Client: Which surface of the target, a Paraburkholderia response regulator, does this antibody Fv cover?

Target: MREKSVRTKTVCVIDDELAIRQSTMAMARSLGYHAYAFACAEDFLTSGVPERIDCLVCDIQMSGMSGTALLSHMRTLGEVVPFIFVSGHVTAHDHLVISRYDAPLLEKPIEPDELAALLVTILGTP

Starting binder: VH: QVQLQQSGPRLVRPSQTLSLTCAISGDSISNVRADWSWIRQSPSRGLEWLGRTVYARRWINDYAVSVKSRITVNPDTSRNQFTLQLNSVTPEDTALYYCARIAFSNDISGFDYWGQGTLVTVSS VL: QSALTQPASVSGSPGQSITISCTGTSSKIGYSDLVSWYQQHPDKAPKVLLYDVSERPSGVSSRFSGSKSGNTASLTISGLQAEDQADYHCSSFDRSGRAVFGGGTKLTVL

In silico complex, binder last:
């Protein structure tokens, strides 16, 4: 009998709040995913590590480059990596971008069970 | 203040290579919130995006389908500039060539800075 | 053969409102809100007027507004002024992330 080999999926977290980065990364790791965190979109974009990304959990309201601006930029590069947005406040424009790309949105404070369910839906069980 | 300064020859013979340079001041070509494009304009075709170079976790180059077999866009980080090379030109490549920045930020998503334009004539 | 279709010309009198359309396929306009509009005066480089369908950069007059419905984006100029006489270009991205432009619209202010 041959077992099917399954690659461990990688989650990147982008949030300017340290506590959110730490708790979200720990959640993803507890589910069996690799996890990396960045304080802003620019740090994520300057980093070459991890080389492969299967999901982004991304705050919308960040200085410089918002989560929705990051999504738009990555889509113009042909990157199709799924996003999960997190935010306390969402503008009408942000809703249009999120709706167009069919990206899930979680309101802060993040409910752990809700995030876990979204990650499993997008990535499958490890 | 971001400025894009173009240079290169204005007359190119058919079958040769068109080469243009865009020097950047007030920004870095490695700015991850931006990508760097070449666009041309002619009376018959209007504005036509040709290709880009961008740093986003790695260097990425993309080209318009219509020219992808003939075009190269290269970054030069040491000189903070980027180049256009268009091979095997014909008179149909006669156009006003622009370099431009696309910015992705909280304030704008679009071609926010343009070079001065270089009219390139392809003629014998 | 522009990827996006615009009328070749429009005209209006001072004080009137005019609308310029930009039509593409679902793969260029309908799926994305990355539609931009550019104003170009003679012998000048284009200048961004609107991005993300309806957003105005700092310094752009509120007389310029944008909308999108289905595969058509629209630029509306209200309170038409003589300095609005220019060429207007729409832009979007295809599904591969490549930028595309409309053929441009010459606006004449009468």
């Amino acid at each position: 009998m041959r077992e099917k080999s399954v690659r461990t999926k990688t989650v990147c977290v982008i949030d300017d709040e340290l506590a959110i980065r730490q708790s979200t990364m720990a959640m993803a790791r507890s589910l069996g995913y690799h996890a990396y965190a960045f304080a802003c979109a620019e740090d994520f974009l300057t980093s070459g590590v991890p080389e492969r990304i299967d999901c982004l959990v991304c705050d919308i309201q960040m200085s410089g480059m918002s989560g929705t601006a990051l999504l738009s930029h990555m889509r113009t590069l042909g990157e199709v990596v799924p996003f999960i947005f997190v935010s306390g406040h969402v503008t009408a424009h942000d809703h249009l971008v999120i709706s167009r790309y069919d990206a899930p949105l979680l309101e802060k404070p993040i409910e752990p069970d809700e995030l876990a369910a979204l990650l499993v839906t997008i990535l499958g069980t490890p | 203040q971001v400025q894009l300064q173009q240079s290169g020859p204005r007359l190119v013979r058919p079958s040769q290579t068109l080469s243009l340079t865009c020097a950047i001041s007030g920004d870095s070509i490695s700015n991850v919130r931006a990508d760097w494009s070449w666009i041309r304009q002619s009376p018959s075709r209007g504005l036509e995006w040709l290709g880009r170079t961008v740093y986003a976790r790695r260097w990425i180059n993309d080209y318009a389908v219509s020219v992808k077999s003939r075009i190269t866009v290269n970054p030069d980080t040491s000189r903070n500039q980027f180049t256009l090379q268009l091979n095997s030109v014909t008179p149909e490549d006669t156009a006003l060539y622009y370099c431009a920045r696309i910015a992705f930020s909280n304030d704008i998503s679009g071609f926010d800075y343009w070079g001065q334009g270089t009219l390139v004539t392809v003629s014998s | 053969q522009s990827a996006l279709t615009q009328p070749a010309s429009v005209s209006g009198s001072p004080g009137q409102s005019i609308t310029i359309s930009c039509t593409g396929t679902s793969s260029k306009i309908g799926y994305s809100d990355l539609v931009s509009w550019y104003q170009q005066h003679p012998d000048k480089a284009p200048k961004v007027l609107l991005y993300d369908v309806s957003e105005r950069p700092s310094g752009v007059s509120s007389r310029f507004s944008g909308s999108k419905s289905g595969n058509t984006a629209s630029l509306t100029i209200s309170g038409l002024q003589a300095e609005d006489q220019a060429d207007y270009h729409c832009s979007s991205f295809d599904r591969s992330g490549r930028a595309v432009f409309g053929g441009g619209t010459k606006l004449t202010v009468l």

Consultant: Mainly the helices around Leu45 and His73 to Leu77, with their neighbouring loops. Binder residues carry H: or L: for the heavy or light chain, numbered sequentially along each; target residues have no prefix. All structures and binding effects here are predictions, and experiments might disagree.

Client: Judge H:V32K+H:N106V: does binding drop?

Consultant: Yes, predicted binding drops sharply. H:Val32 packs against Glu42 and Leu45, while H:Asn106 hydrogen-bonds to the backbone of Met62, Gly64 and Ser66. The mutant has no reliable pose, and either mutation could be responsible.

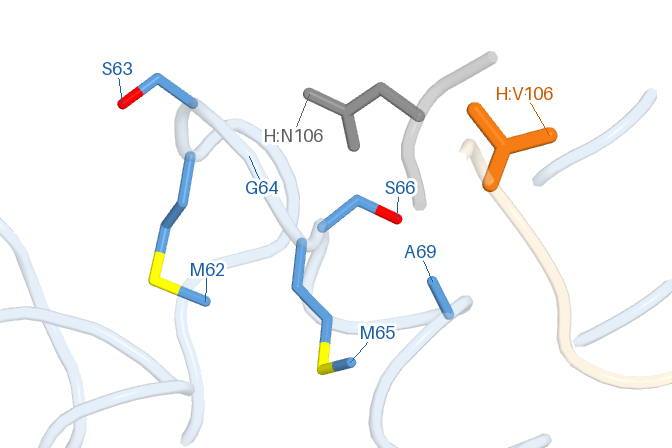
H:N106V overlaid on the earlier pose near Met62, Gly64 and Ser66, with the old side chain gray, the new orange and target residues blue. In every panel, a dashed line is a polar contact in that particular model; a bond that most other predictions lack is treated as absent in the text.

Client: Does L:D33W give the target a stronger partner than the starting design?

Consultant: No, a weaker one is predicted. L:Asp33 only grazes Arg100, and the mutant cannot be placed confidently, so the cause is unclear.

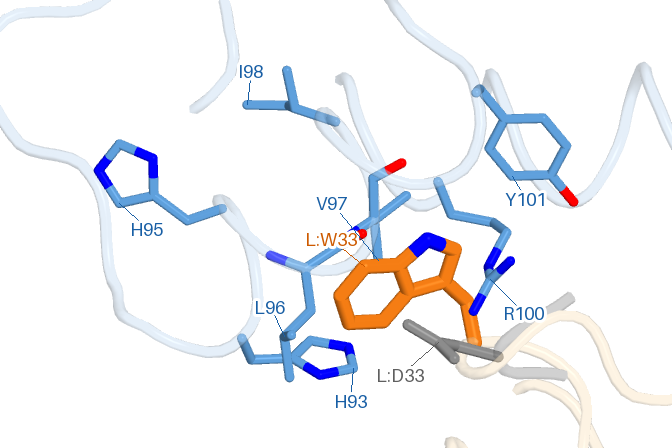
L:D33W overlaid on the earlier pose near Arg100 and Tyr101.

Client: Would H:D35F+H:I60R hurt the binder's grip?

Consultant: No, it is expected to improve it, and both mutations carry forward. H:Asp35 has no steady contact, whereas H:Phe35 packs against His73, Thr76 and Leu77. H:Arg60 keeps isoleucine's contact with Leu77 and adds a salt bridge to Glu79. Covering nonpolar surface and pairing charges could both help.

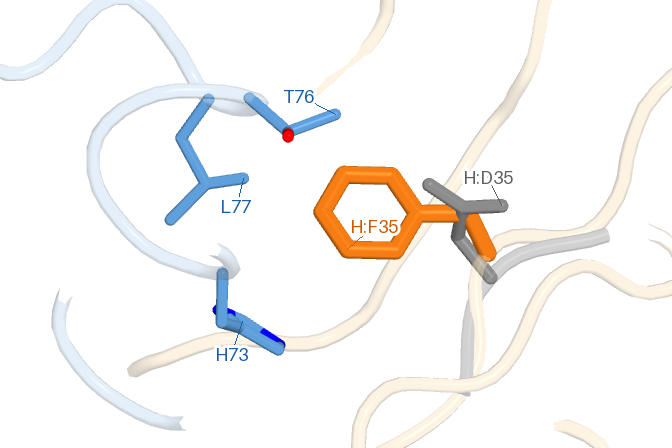
H:D35F beside His73, Thr76 and Leu77.

Client: Judge L:Y31D: does binding fall?

Consultant: No, predicted binding climbs, making this the best design so far. L:Tyr31 packs against Arg100 and Tyr101, with a backbone hydrogen bond to Arg100; aspartate merely brushes that arginine. Lost contacts don't explain a gain, though charge attraction might.

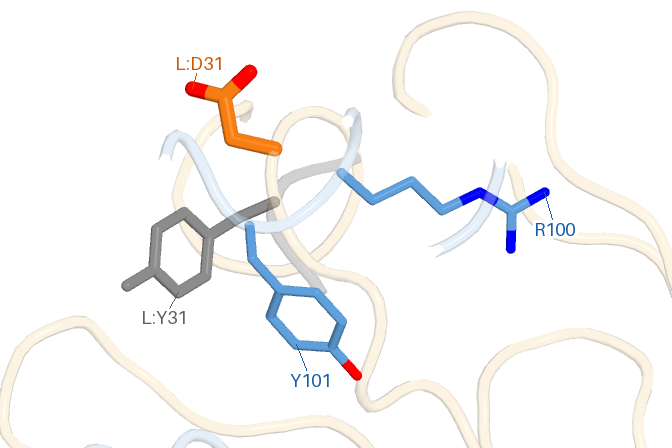
L:Y31D beside Arg100 and Tyr101.

Client: On this new background, does L:D33W make a stronger partner?

Consultant: Yes, a stronger one is predicted, and it stays. L:Asp33 here forms a salt bridge with Arg100, while tryptophan has no steady contact. Elsewhere, H:Phe104 gains packing against Met65 and H:Ser105 bonds to the Gly64 backbone, although other contacts go. The benefit may be indirect, and it appears to depend on the background.

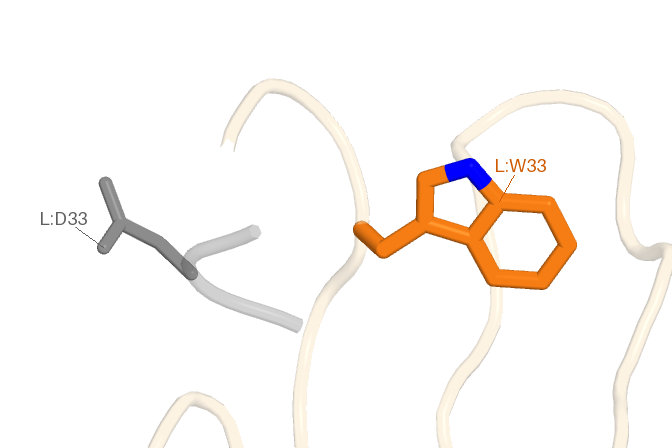
L:D33W, with the old binder overlaid on the new pose.

Client: Would L:S96M loosen the grip?

Consultant: Yes, modelled binding weakens. L:Ser96 sits against Thr76, which methionine scarcely reaches, and H:Ser105 loses its bonds to the Gly64 and Met65 backbone. A longer side chain may fit poorly here.

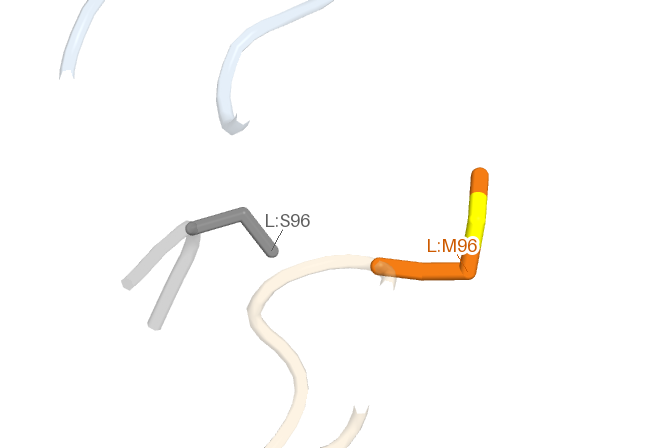
L:S96M, with the old binder overlaid on the new pose.

Client: Take H:S105D: does binding drop?

Consultant: Yes, it is predicted to drop. Serine hydrogen-bonds to the backbone of Gly64 and Met65, whereas aspartate only skims Ala69. Unlike a hydroxyl, a carboxylate cannot donate a hydrogen bond, which may be why.

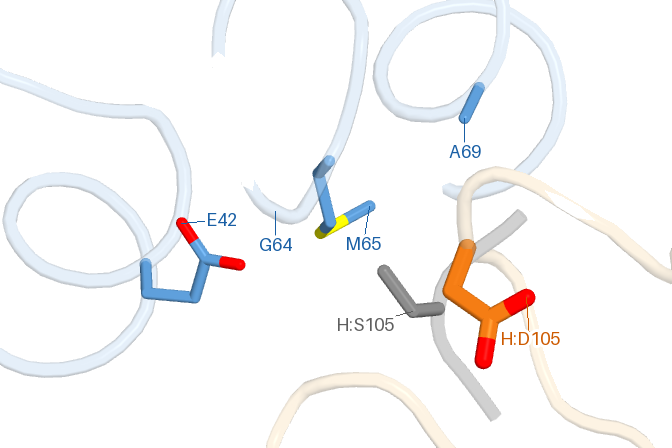
H:S105D near Gly64, Met65 and Ala69.

Client: Is H:V32E a stronger partner than the best design so far?

Consultant: No, a far weaker one by prediction. Valine rests against Glu42, Leu45 and Thr46, and the mutant has no dependable pose. Glutamate would plausibly repel Glu42 and bury charge against Leu45.

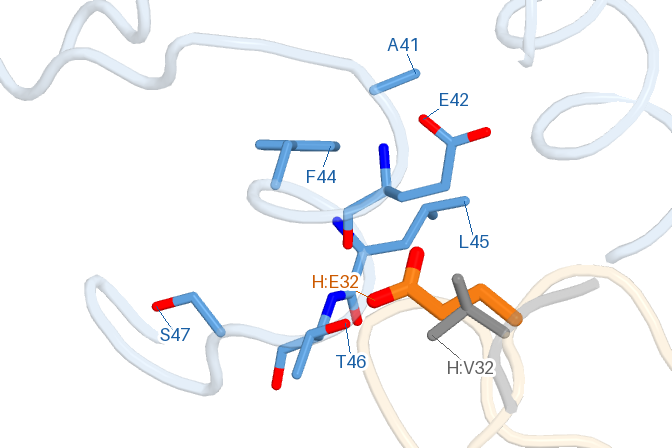
H:V32E overlaid on the earlier pose near Glu42, Leu45 and Thr46.

Client: Would L:S32W hurt the grip?

Consultant: Yes, computed binding weakens greatly. Both side chains only graze Arg100, but the pose shifts and H:Arg57 loses hydrogen bonds to the Phe44 and Ser47 backbone. The added bulk may disturb the interface from a distance.

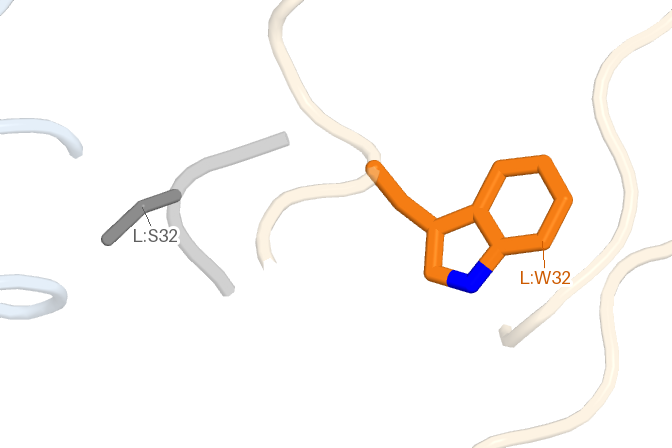
L:S32W, with the old binder overlaid on the new pose.

Client: Judge L:S96L: does binding decline?

Consultant: Yes, predicted binding declines. Leucine loses most of serine's contact with Thr76, and the bond from H:Ser105 to Met65 goes. Together with methionine, this suggests the position prefers something small or polar.

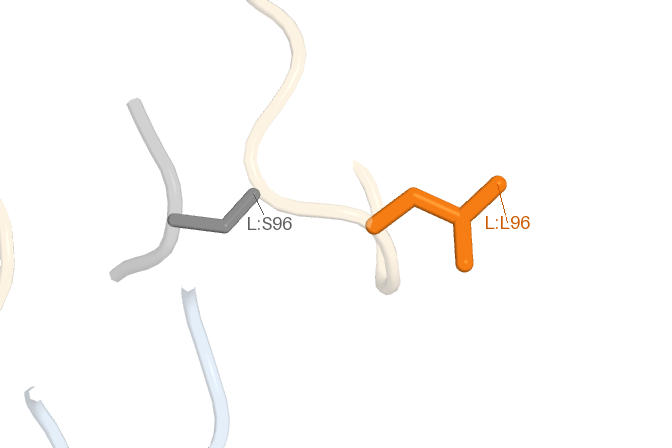
L:S96L, with the old binder overlaid on the new pose.

Client: Does H:R33K+H:R52H+H:R57L offer a stronger partner?

Consultant: No, a much weaker one is expected, with no trustworthy pose. Beforehand, H:Arg33 lies against Glu42, H:Arg52 brushes Leu77, and H:Arg57 hydrogen-bonds to the backbone of Phe44, Ser47 and Pro50. Leucine's side chain cannot make those bonds, so it is a suspect, but its effect isn't isolated.

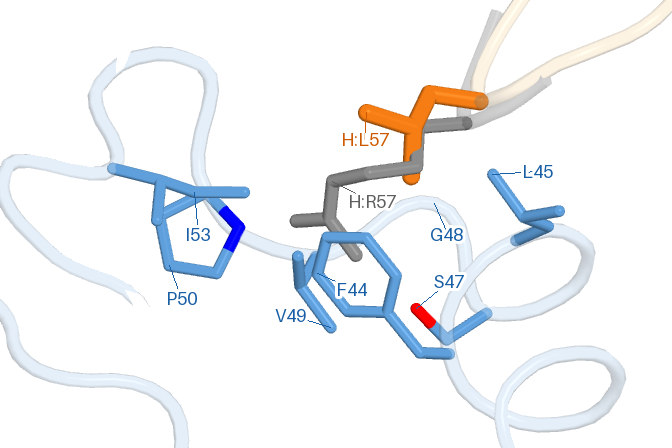
H:R57L near Phe44, Leu45, Ser47 and Pro50.

Client: Would H:I102L+L:K28D+L:D31Y weaken the hold?

Consultant: No, the modelled hold improves, and all three are kept. None of the old residues has a steady contact. Now H:Leu102 grazes Thr76, the restored L:Tyr31 grazes Arg75, and L:Asp28 still lacks a partner. H:Phe35 regains packing against Thr76, while H:Arg57 loses Phe44. These mixed changes single out no cause.

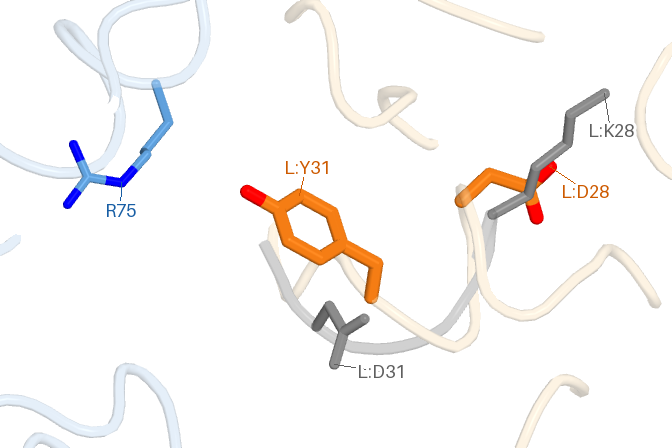
L:D31Y and L:K28D with Arg75, the old binder overlaid on the new pose.

Client: Judge H:F35R+H:R57Y: does binding drop?

Consultant: Yes, steeply in the prediction. H:Arg35 keeps phenylalanine's packing partners and adds hydrogen bonds to His73 and Thr76. However, H:Tyr57 loses arginine's bonds to the Ser47 and Pro50 backbone and its packing against Leu45 and Ile53, and the pose moves. Either that loss or charge buried at H:35 could be costly.

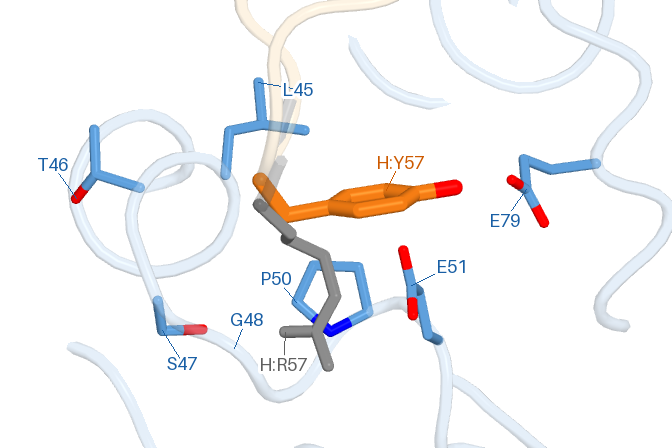
H:R57Y near Leu45, Ser47 and Pro50.

Client: Does H:N106D+L:W33D+L:S96D make a stronger partner?

Consultant: No, a far weaker one is predicted. H:Asp106 loses asparagine's hydrogen bonds to Met62, Gly64 and Ser66, perhaps because it lacks the amide donor. L:Asp33 trades a bond to the Arg100 backbone for a salt bridge, and L:Asp96, like serine, only brushes the Thr76 area. Their effects can't be separated.

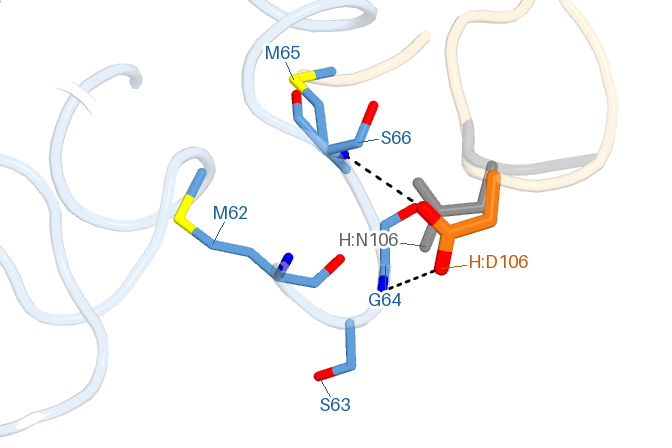
H:N106D beside the loop from Met62 to Ser66.

Client: Would H:V32I+L:W33D hurt the grip?

Consultant: Yes, expected binding weakens greatly. Isoleucine keeps valine's contacts, but L:Asp33 loses tryptophan's bond to the Arg100 backbone, and H:Arg57 loses its packing and backbone bond with Leu45. Extra bulk beside Leu45, the missing tryptophan, or both may be responsible.

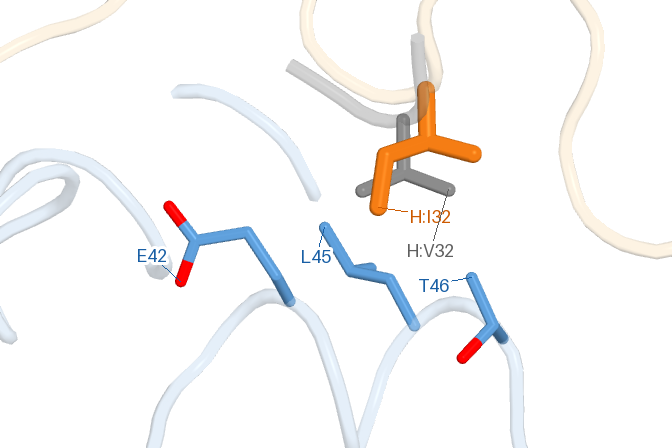
H:V32I beside Glu42, Leu45 and Thr46.

Client: Which design comes out best overall?

Consultant: The one carrying H:D35F+H:I60R+H:I102L+L:K28D+L:D33W. It is predicted to bind far better than the start, with a confidently modelled interface.

Its sequence: VH: QVQLQQSGPRLVRPSQTLSLTCAISGDSISNVRAFWSWIRQSPSRGLEWLGRTVYARRWRNDYAVSVKSRITVNPDTSRNQFTLQLNSVTPEDTALYYCARLAFSNDISGFDYWGQGTLVTVSS VL: QSALTQPASVSGSPGQSITISCTGTSSDIGYSWLVSWYQQHPDKAPKVLLYDVSERPSGVSSRFSGSKSGNTASLTISGLQAEDQADYHCSSFDRSGRAVFGGGTKLTVL

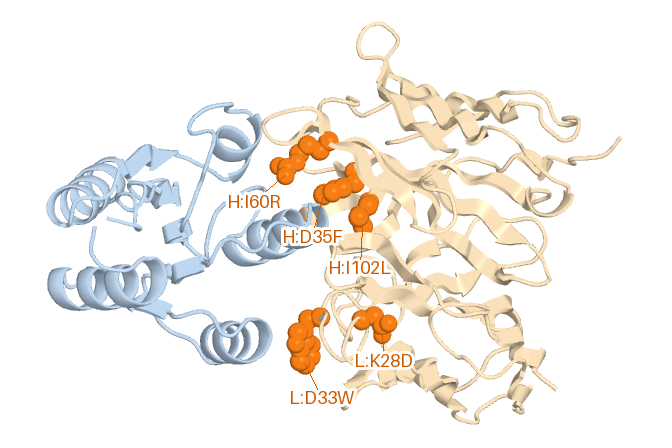
The final complex, with the target pale blue, the binder pale orange and side chains that differ from the start as orange spheres.

Client: What does this target want from a binder?

Consultant: The predictions favor nonpolar packing on the helices: compact H:Val32 against Leu45, and aromatic H:Phe35, H:Phe104 and L:Phe93 around Thr76. They favor hydrogen-bond donors facing the target's loop backbone, notably H:Arg57 and H:Asn106, and serine over aspartate at H:105. H:Arg33 and H:Arg60 pair with the acidic Glu42 and Glu79. Near Arg100, the preference for L:Trp33 depends on its neighbours.

They disfavor charge at H:32, tryptophan at L:32 and larger nonpolar residues at L:96. Mutants replacing H:Arg57 or H:Asn106 also fare much worse, though always alongside other mutations.